The target is a Nicotiana protein, inactive protein RESTRICTED TEV MOVEMENT 1-like, or possibly one domain of it. Its site consists mostly of strands and loops, with several hydrophobic side chains and an accessible stretch of backbone near the amino terminus.

Target sequence: MNMIKVGPVGGYGVRKISTIWDEKGRDQVAGFLITYDKHSVYSLQFMYYENGRLVLSNRHGASDDEKRNYATVVFDYASEYLTSISCSVKHGPLMFMSSIKFGTNKGSYGLFGSPSTDGNDIDFNLSIGNRCLFGGFHGSENCHGVGSIGVYLKTESNDQDNKASKRTKIY

The starting design, a helical minibinder of 70 residues: MRKLTKKEEELFQVLMSNLIIALVLGDEEAYKKTKKEFDEKFGDADEYVKEYLKLGEKGIEPVVEMIEVI

Computed backbone of the complex, before any changes:
Amino acid sequence: MNMIKVGPVGGYGVRKISTIWDEKGRDQVAGFLITYDKHSVYSLQFMYYENGRLVLSNRHGASDDEKRNYATVVFDYASEYLTSISCSVKHGPLMFMSSIKFGTNKGSYGLFGSPSTDGNDIDFNLSIGNRCLFGGFHGSENCHGVGSIGVYLKTESNDQDNKASKRTKIY
Amino acid sequence: MRKLTKKEEELFQVLMSNLIIALVLGDEEAYKKTKKEFDEKFGDADEYVKEYLKLGEKGIEPVVEMIEVI
């Protein structure tokens, strides 16, 4: 499967204090689980619809803390697909995601976290296509929380136009 | 490419990402709109898109590589 890596957007600080996470090759996005408060996005966990079942990804970001909000976002994944990701970044010794919003063809979810309030916050909008092109997420984390996020998009393939015979039943 | 400030790097991330998304979707209007913003700030978007795709074929992180080299 040919894919193109888009992004990431958000904070990317010194590599030695950030950890990259990568979920290349995932299927349809069905939702998200998010921990956050009025200052930060601490963790993201993705929900995918794969092989007829809902599957949760690993949790990306910081450990749990007693004073965090939790949000569960579940798409109408039969007809709803991700179209945009917007986030804010807070700059400091660690760069971290201070808010996130997900857009779909049916509406939006969020804002989760702090709206941009001063000149040090940067708002990102990452537009993405329909679910047929989605190929996974990637991003980063540090000890504070989520740093950045990006997506993989499936690139157009000549095989998709007229090839049933190209796919060999080896598995 | 010249040394970028932190804000310029973040804008580069967003505009570069939106150029690539528009290209993959075949959305010419979105590409042209984003190209105008990109050209004004960073130079010829078409050259950056070519480099992005070239780095991607090599398995290199295009946005990170473009920013870190600079």

All structures and binding outcomes here are computed predictions, not experimental measurements. Each round makes one binder mutation in the current lead, the best design so far, and is judged against it.

Round 1. Binder Ile21, in helix 1, rests against target Val6 and Leu126. What does I21L do?

Result: The variant is inferior by the score, and no reliable binding pose emerges. Leucine is as large as isoleucine but branches differently, so shape probably matters here.

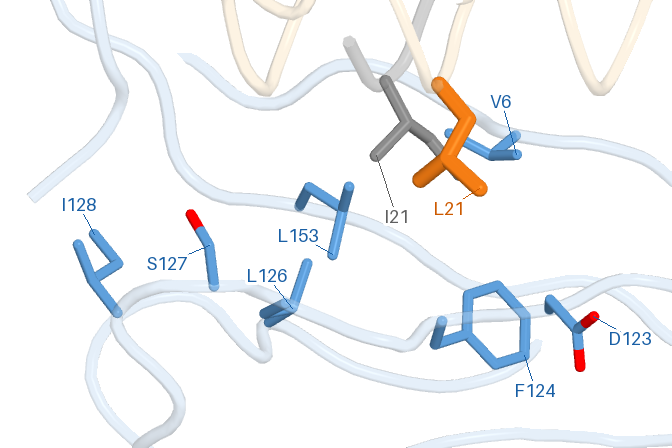
I21L near target Val6 and Leu126, with the old side chain in gray, the new one in orange and target residues in blue. In every panel, a dashed line is a polar contact in that particular model; only those that persist from model to model count as bonds in the text.

Round 2. Further along helix 1, binder Val24 touches target Leu153. How does V24Y fare?

Result: By the score, tyrosine is inferior. The complex cannot be modelled with confidence, perhaps because the ring needs more room than this spot offers.

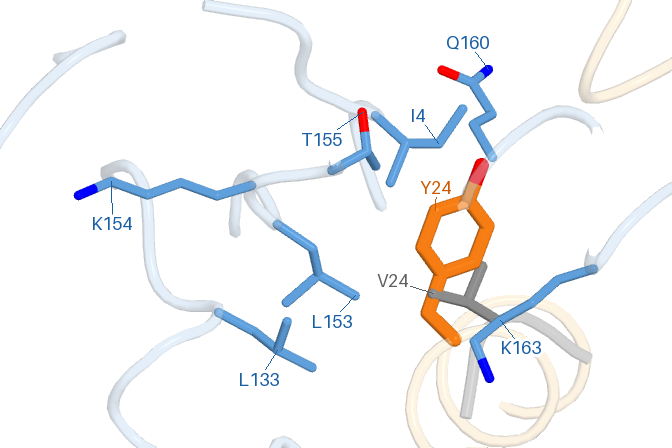
V24Y with target Ile4, Leu133 and Leu153.

Round 3. What if V24E puts a charge where binder Val24 meets target Leu153?

Result: This mutation is far inferior by the score, and its pose is uncertain. Burying a carboxylate beside leucine is likely costly; together with round 2, this suggests a need for something compact and nonpolar.

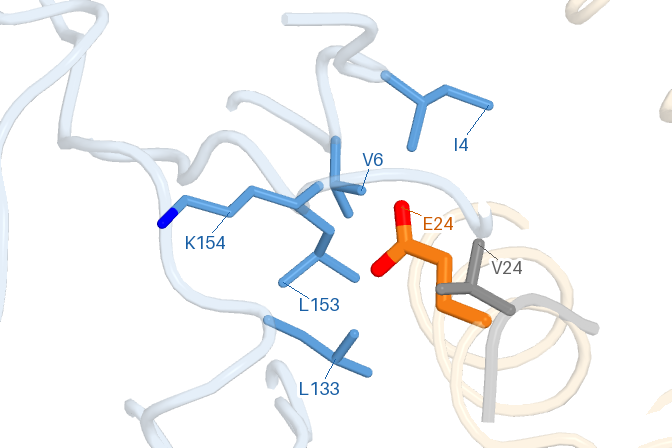
V24E, laid onto the earlier design's pose, near target Ile4 and Leu153.

Round 4. Binder Ser17, in helix 1, hydrogen-bonds to the backbone of target Gly7. What follows from S17R?

Result: Arginine proves far inferior by the score, with no dependable pose. A position so near the target's backbone may have no space for a long, charged chain.

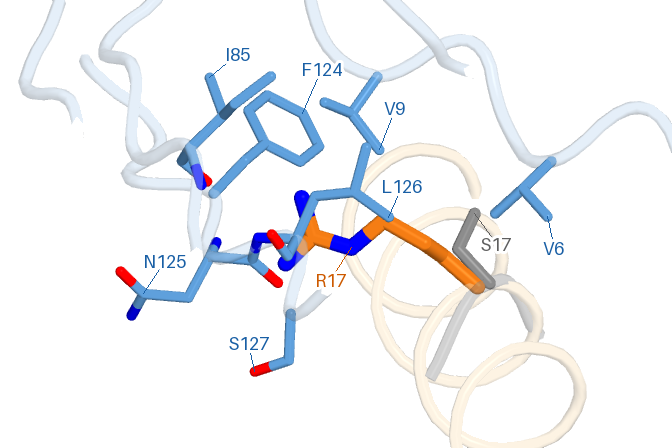
S17R, laid onto the earlier design's pose, among target Val6, Val9, Phe124 and Leu126.

Round 5. And S17F, which trades that serine's bond to target Gly7 for an aromatic ring?

Result: It too is far inferior by the score and cannot be placed confidently. Since phenylalanine is uncharged, bulk is the likely problem it shares with arginine.

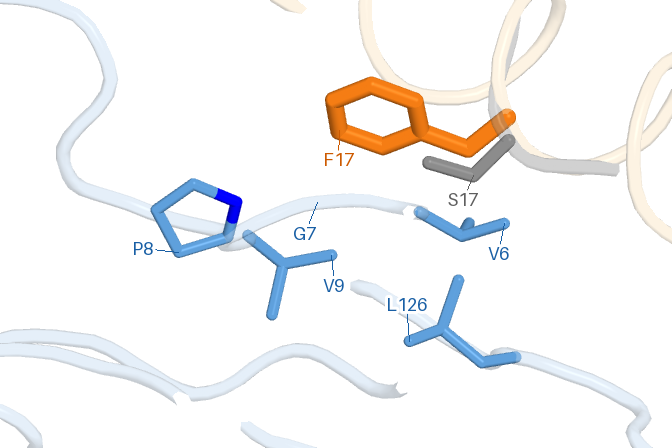
S17F beside target Val6, Gly7 and Val9.

Round 6. In helix 3, binder Tyr52 lies against target Ile4 and hydrogen-bonds to the backbone of target Lys5. What is the effect of Y52E?

Result: The score marks it far inferior, and the binding arrangement is unclear. Charged glutamate has neither a ring for packing nor a hydroxyl to donate a hydrogen bond, so both interactions probably suffer.

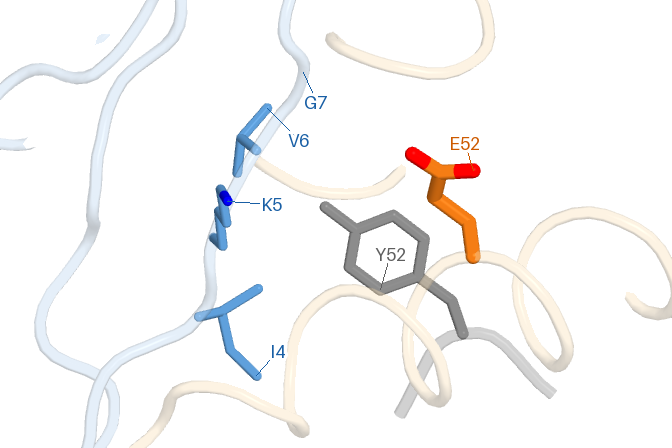
Y52E with target Ile4 and Lys5.

Round 7. Binder Gln13, in helix 1, touches target Val9 and hydrogen-bonds to the backbone of target Gly10. How does Q13V compare?

Result: The two are about level by the score, so the starting design remains the current lead. Valine keeps the contact with target Val9 and adds target Tyr12, which may offset the lost bond.

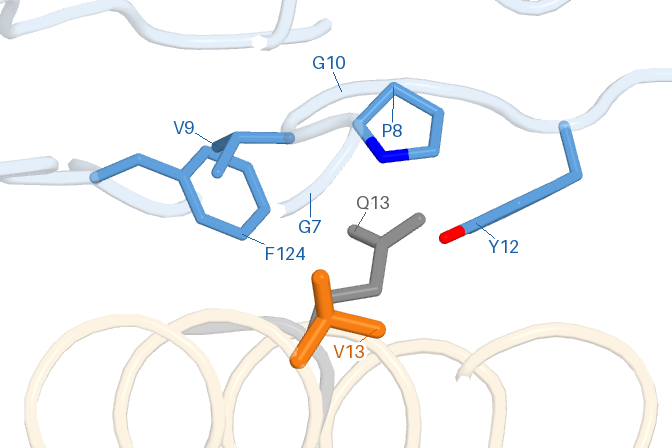
Q13V near target Val9, Gly10 and Tyr12.

Round 8. Binder Gly56, in helix 3, has no consistent contact with the target. What happens with G56Q?

Result: The variant is superior by the score and becomes the current lead. Gln56 hydrogen-bonds to the backbone of target Met3 and Lys5 and lies against target Ile4 and Lys5, while binder Val14 gains contact with target Val9. The amide apparently reaches strand backbone that glycine, lacking a side chain, cannot.

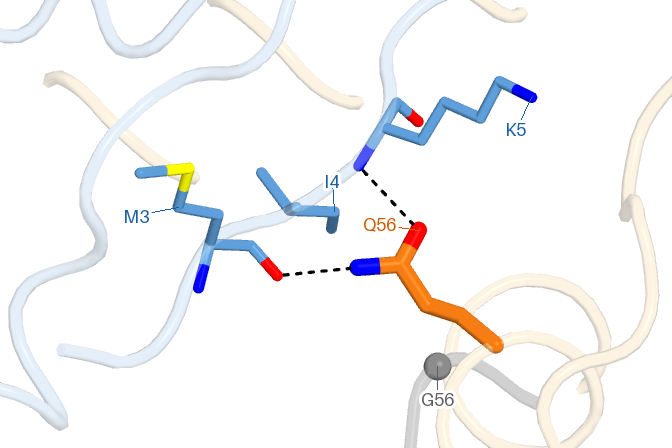
G56Q beside target Met3, Ile4 and Lys5.

Round 9. With G56Q carried forward, what does N18V do in helix 1, where binder Asn18 only grazes target Ile122 and Asp123?

Result: Valine is far inferior by the score and yields no trustworthy pose. The asparagine's faint contacts do not explain so large an effect.

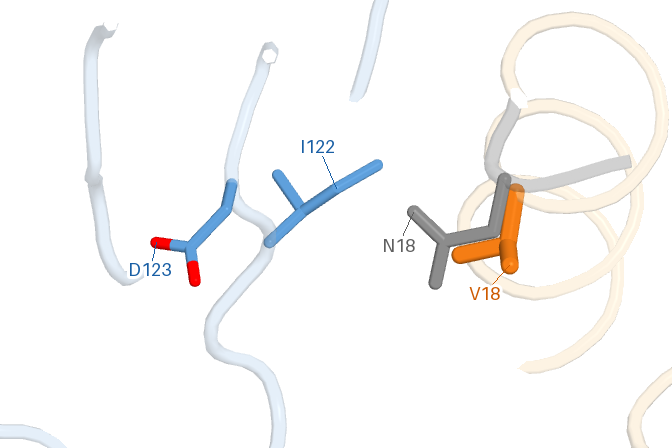
N18V with target Ile122 and Asp123.

Round 10. Binder Tyr52 engages target Ile4 and the backbone of target Lys5. Where does the hydrophobic replacement Y52L rank?

Result: It is inferior to the current lead by the score. Leu52 holds no lasting contact with the target, and the binder shifts, suggesting that hydrophobicity cannot stand in for tyrosine's reach and hydroxyl.

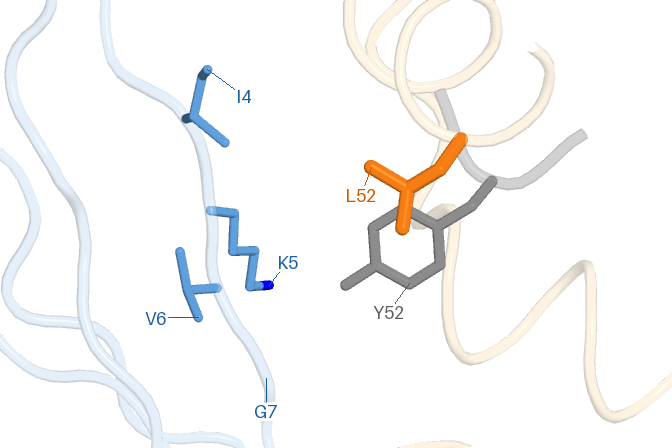
Y52L near target Ile4, Lys5 and Val6.

Round 11. Binder Glu10, in helix 1, hydrogen-bonds to target His91 and Asn120 and leans on target His91 and Met95. What comes of E10P?

Result: Proline comes out inferior by the score. The binder moves, with Pro10 meeting target Ile122 and Phe124, binder Val14 reaching target Phe124 and binder Val63 reaching target Pro8. These gains seemingly do not repay the lost contacts, and proline may also strain the helix.

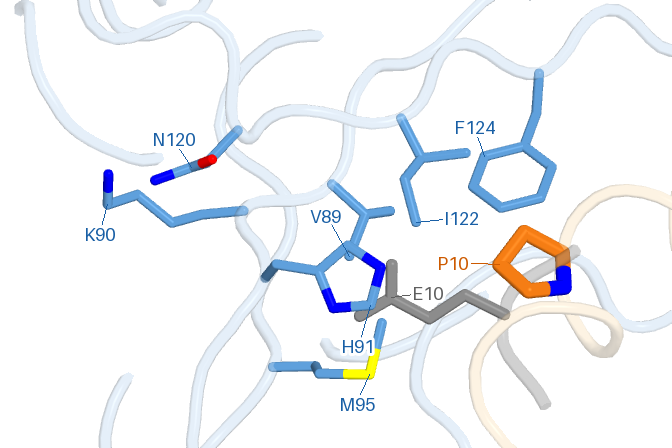
E10P among target His91, Met95, Ile122 and Phe124.

Round 12. How about Q13I, where binder Gln13 contacts target Val9 and the backbone of target Gly10?

Result: By the score, this variant is inferior. Like valine, isoleucine touches target Val9 and Tyr12 without the backbone bond. Binder Val63 gains target Tyr12, but binder Val14 loses target Val9, so the larger branched chain may disturb its neighbor's packing.

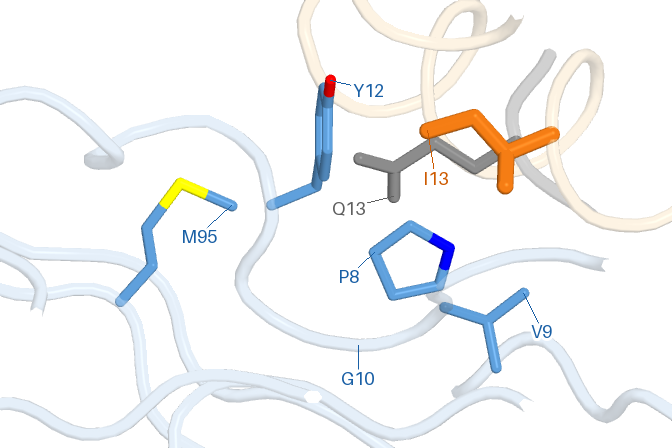
Q13I with target Val9, Gly10 and Tyr12.

Round 13. Binder Leu11, in helix 1, just brushes target Asn120. What does L11K change?

Result: The score is essentially unchanged, and the mutation is not kept. Lys11 finds no stable partner on the target, although binder Gln13 now touches target Tyr12. Position 11 appears peripheral.

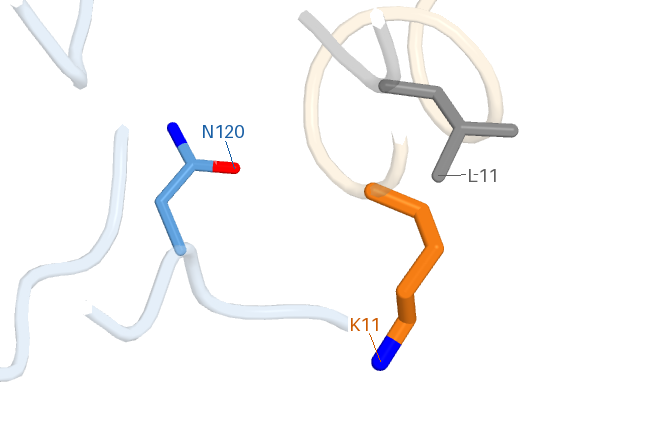
L11K near target Asn120.

Round 14. What if E10A trims binder Glu10, which contacts target His91, Met95 and Asn120?

Result: Alanine is inferior by the score. In a shifted pose it touches target Ile122 and Phe124. Binder Gln13 and Val14 also reach target Phe124, and binder Ile21 reaches target Ser127, but Val14 leaves target Val9. A methyl group is probably too small to replace glutamate's contacts with the target loop.

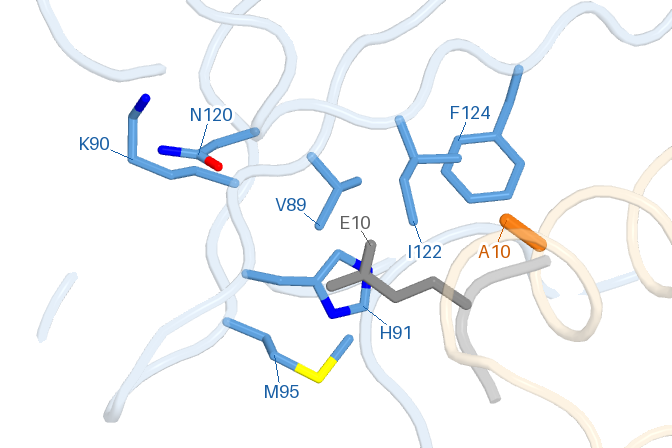
E10A among target His91, Met95, Ile122 and Phe124.

Round 15. S17G removes the binder hydroxyl that bonds to the backbone of target Gly7. How does the design respond?

Result: The score rates it inferior. Gly17 only skims target Val6 and Leu126, and binder Glu10 loses its bond to target Asn120. Serine may suit this spot by being small while still offering a hydrogen bond.

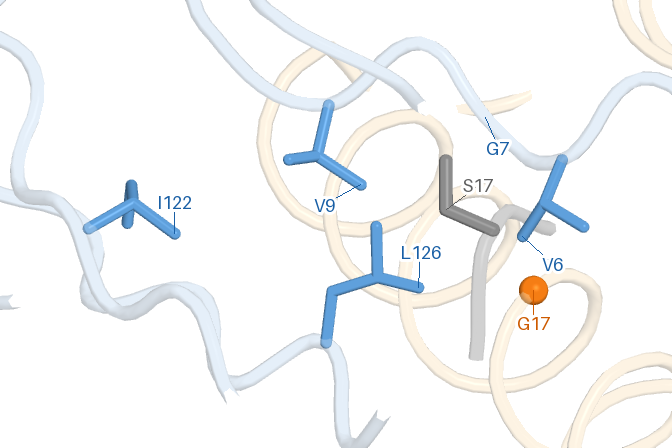
S17G with target Val6, Gly7 and Leu126.

Round 16. Y52H puts a different ring where binder Tyr52 meets target Ile4 and the backbone of target Lys5. What is the outcome?

Result: Histidine is inferior to tyrosine by the score. It retains the backbone bond but loses the packing on target Ile4, while binder Ile20, Leu53 and Val64 gain target Val6, Ile4 and Pro8, respectively. The position seems to need a large ring and a hydrogen-bonding group together.

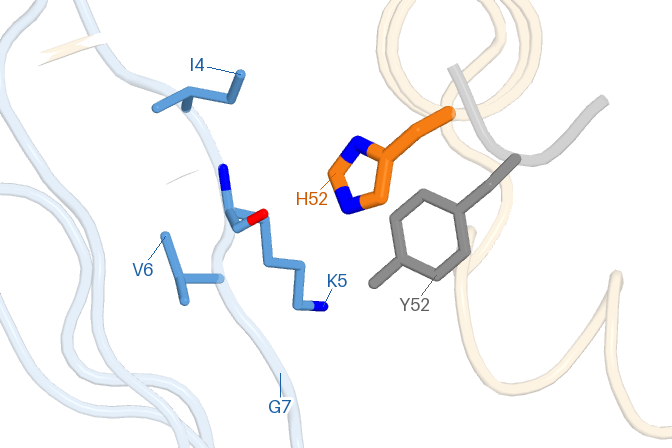
Y52H beside target Ile4 and Lys5.

Round 17. Binder Val63, in helix 4, sits against target Gly7. How does V63F turn out?

Result: Superior by the score, it joins G56Q in the current lead. Phe63 covers target Gly7 and Pro8, binder Tyr52 adds a bond to the backbone of target Gly7, and binder Leu53 meets target Ile4. Glycine and proline plausibly offer a shallow surface that a flat ring covers well.

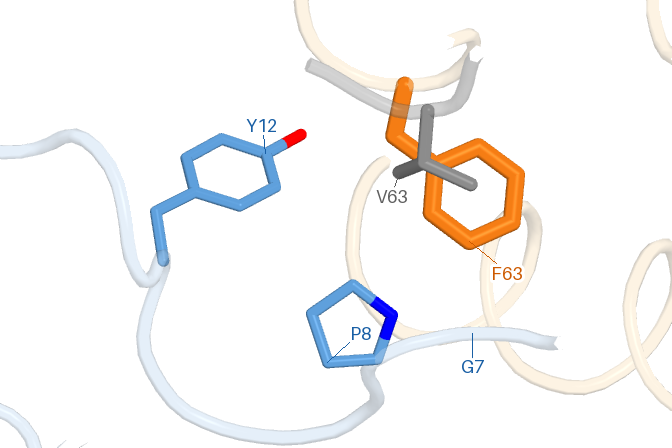
V63F with target Gly7, Pro8 and Tyr12.

Round 18. Binder Glu10 now lies against target His91, Met95 and Asn120, hydrogen-bonding to the histidine and asparagine. What does E10V bring?

Result: Valine is superior by the score and is kept. The pose shifts, and Val10 nestles against target Val89, Met95 and Ile122. Binder Lys6 gains target Gly92 and Met95, and binder Val14 gains target Phe124, while binder Ile20, Ile21 and Leu25 lose target Ile4, Phe124 and Asn125, respectively. Valine probably fills this hydrophobic patch better than alanine or proline, which both miss target Val89 and Met95, though they were tried without V63F.

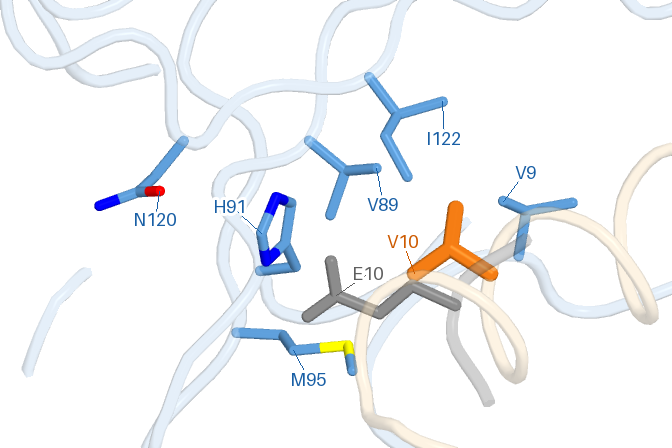
E10V among target Val89, Met95 and Ile122.

The best design overall carries G56Q, V63F and E10V. It is far superior to the start by the score, and its interface is predicted with confidence.

Final sequence: MRKLTKKEEVLFQVLMSNLIIALVLGDEEAYKKTKKEFDEKFGDADEYVKEYLKLQEKGIEPFVEMIEVI

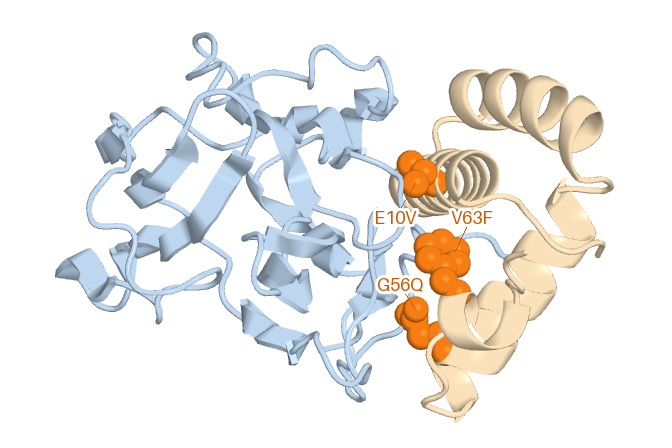
The whole final complex, with the target in pale blue, the binder in pale orange and the side chains from E10V, G56Q and V63F as orange spheres.

What does this target want from a binder? Along binder helix 1, the predictions favor closely fitted, branched hydrophobic side chains: Val10 against target Val89, Met95 and Ile122, Ile21 against target Val6 and Leu126, and Val24 against target Ile4 and Leu153. Along the target's amino-terminal strand and loop, they favor side chains that hydrogen-bond to backbone, namely binder Tyr52 and Gln56, with the ring of binder Phe63 over target Gly7 and Pro8.

They also favor keeping binder Ser17 and Asn18, although neither is among the final model's main contacts. Binder position 13 accepts glutamine or valine, and position 11 leucine or lysine. The binder changes predicted to be most harmful are bulk at 17, valine at 18 and negative charge at 24 or 52. Also disfavored are alanine or proline at 10, isoleucine at 13, glycine at 17, leucine at 21, tyrosine at 24, and leucine or histidine at 52.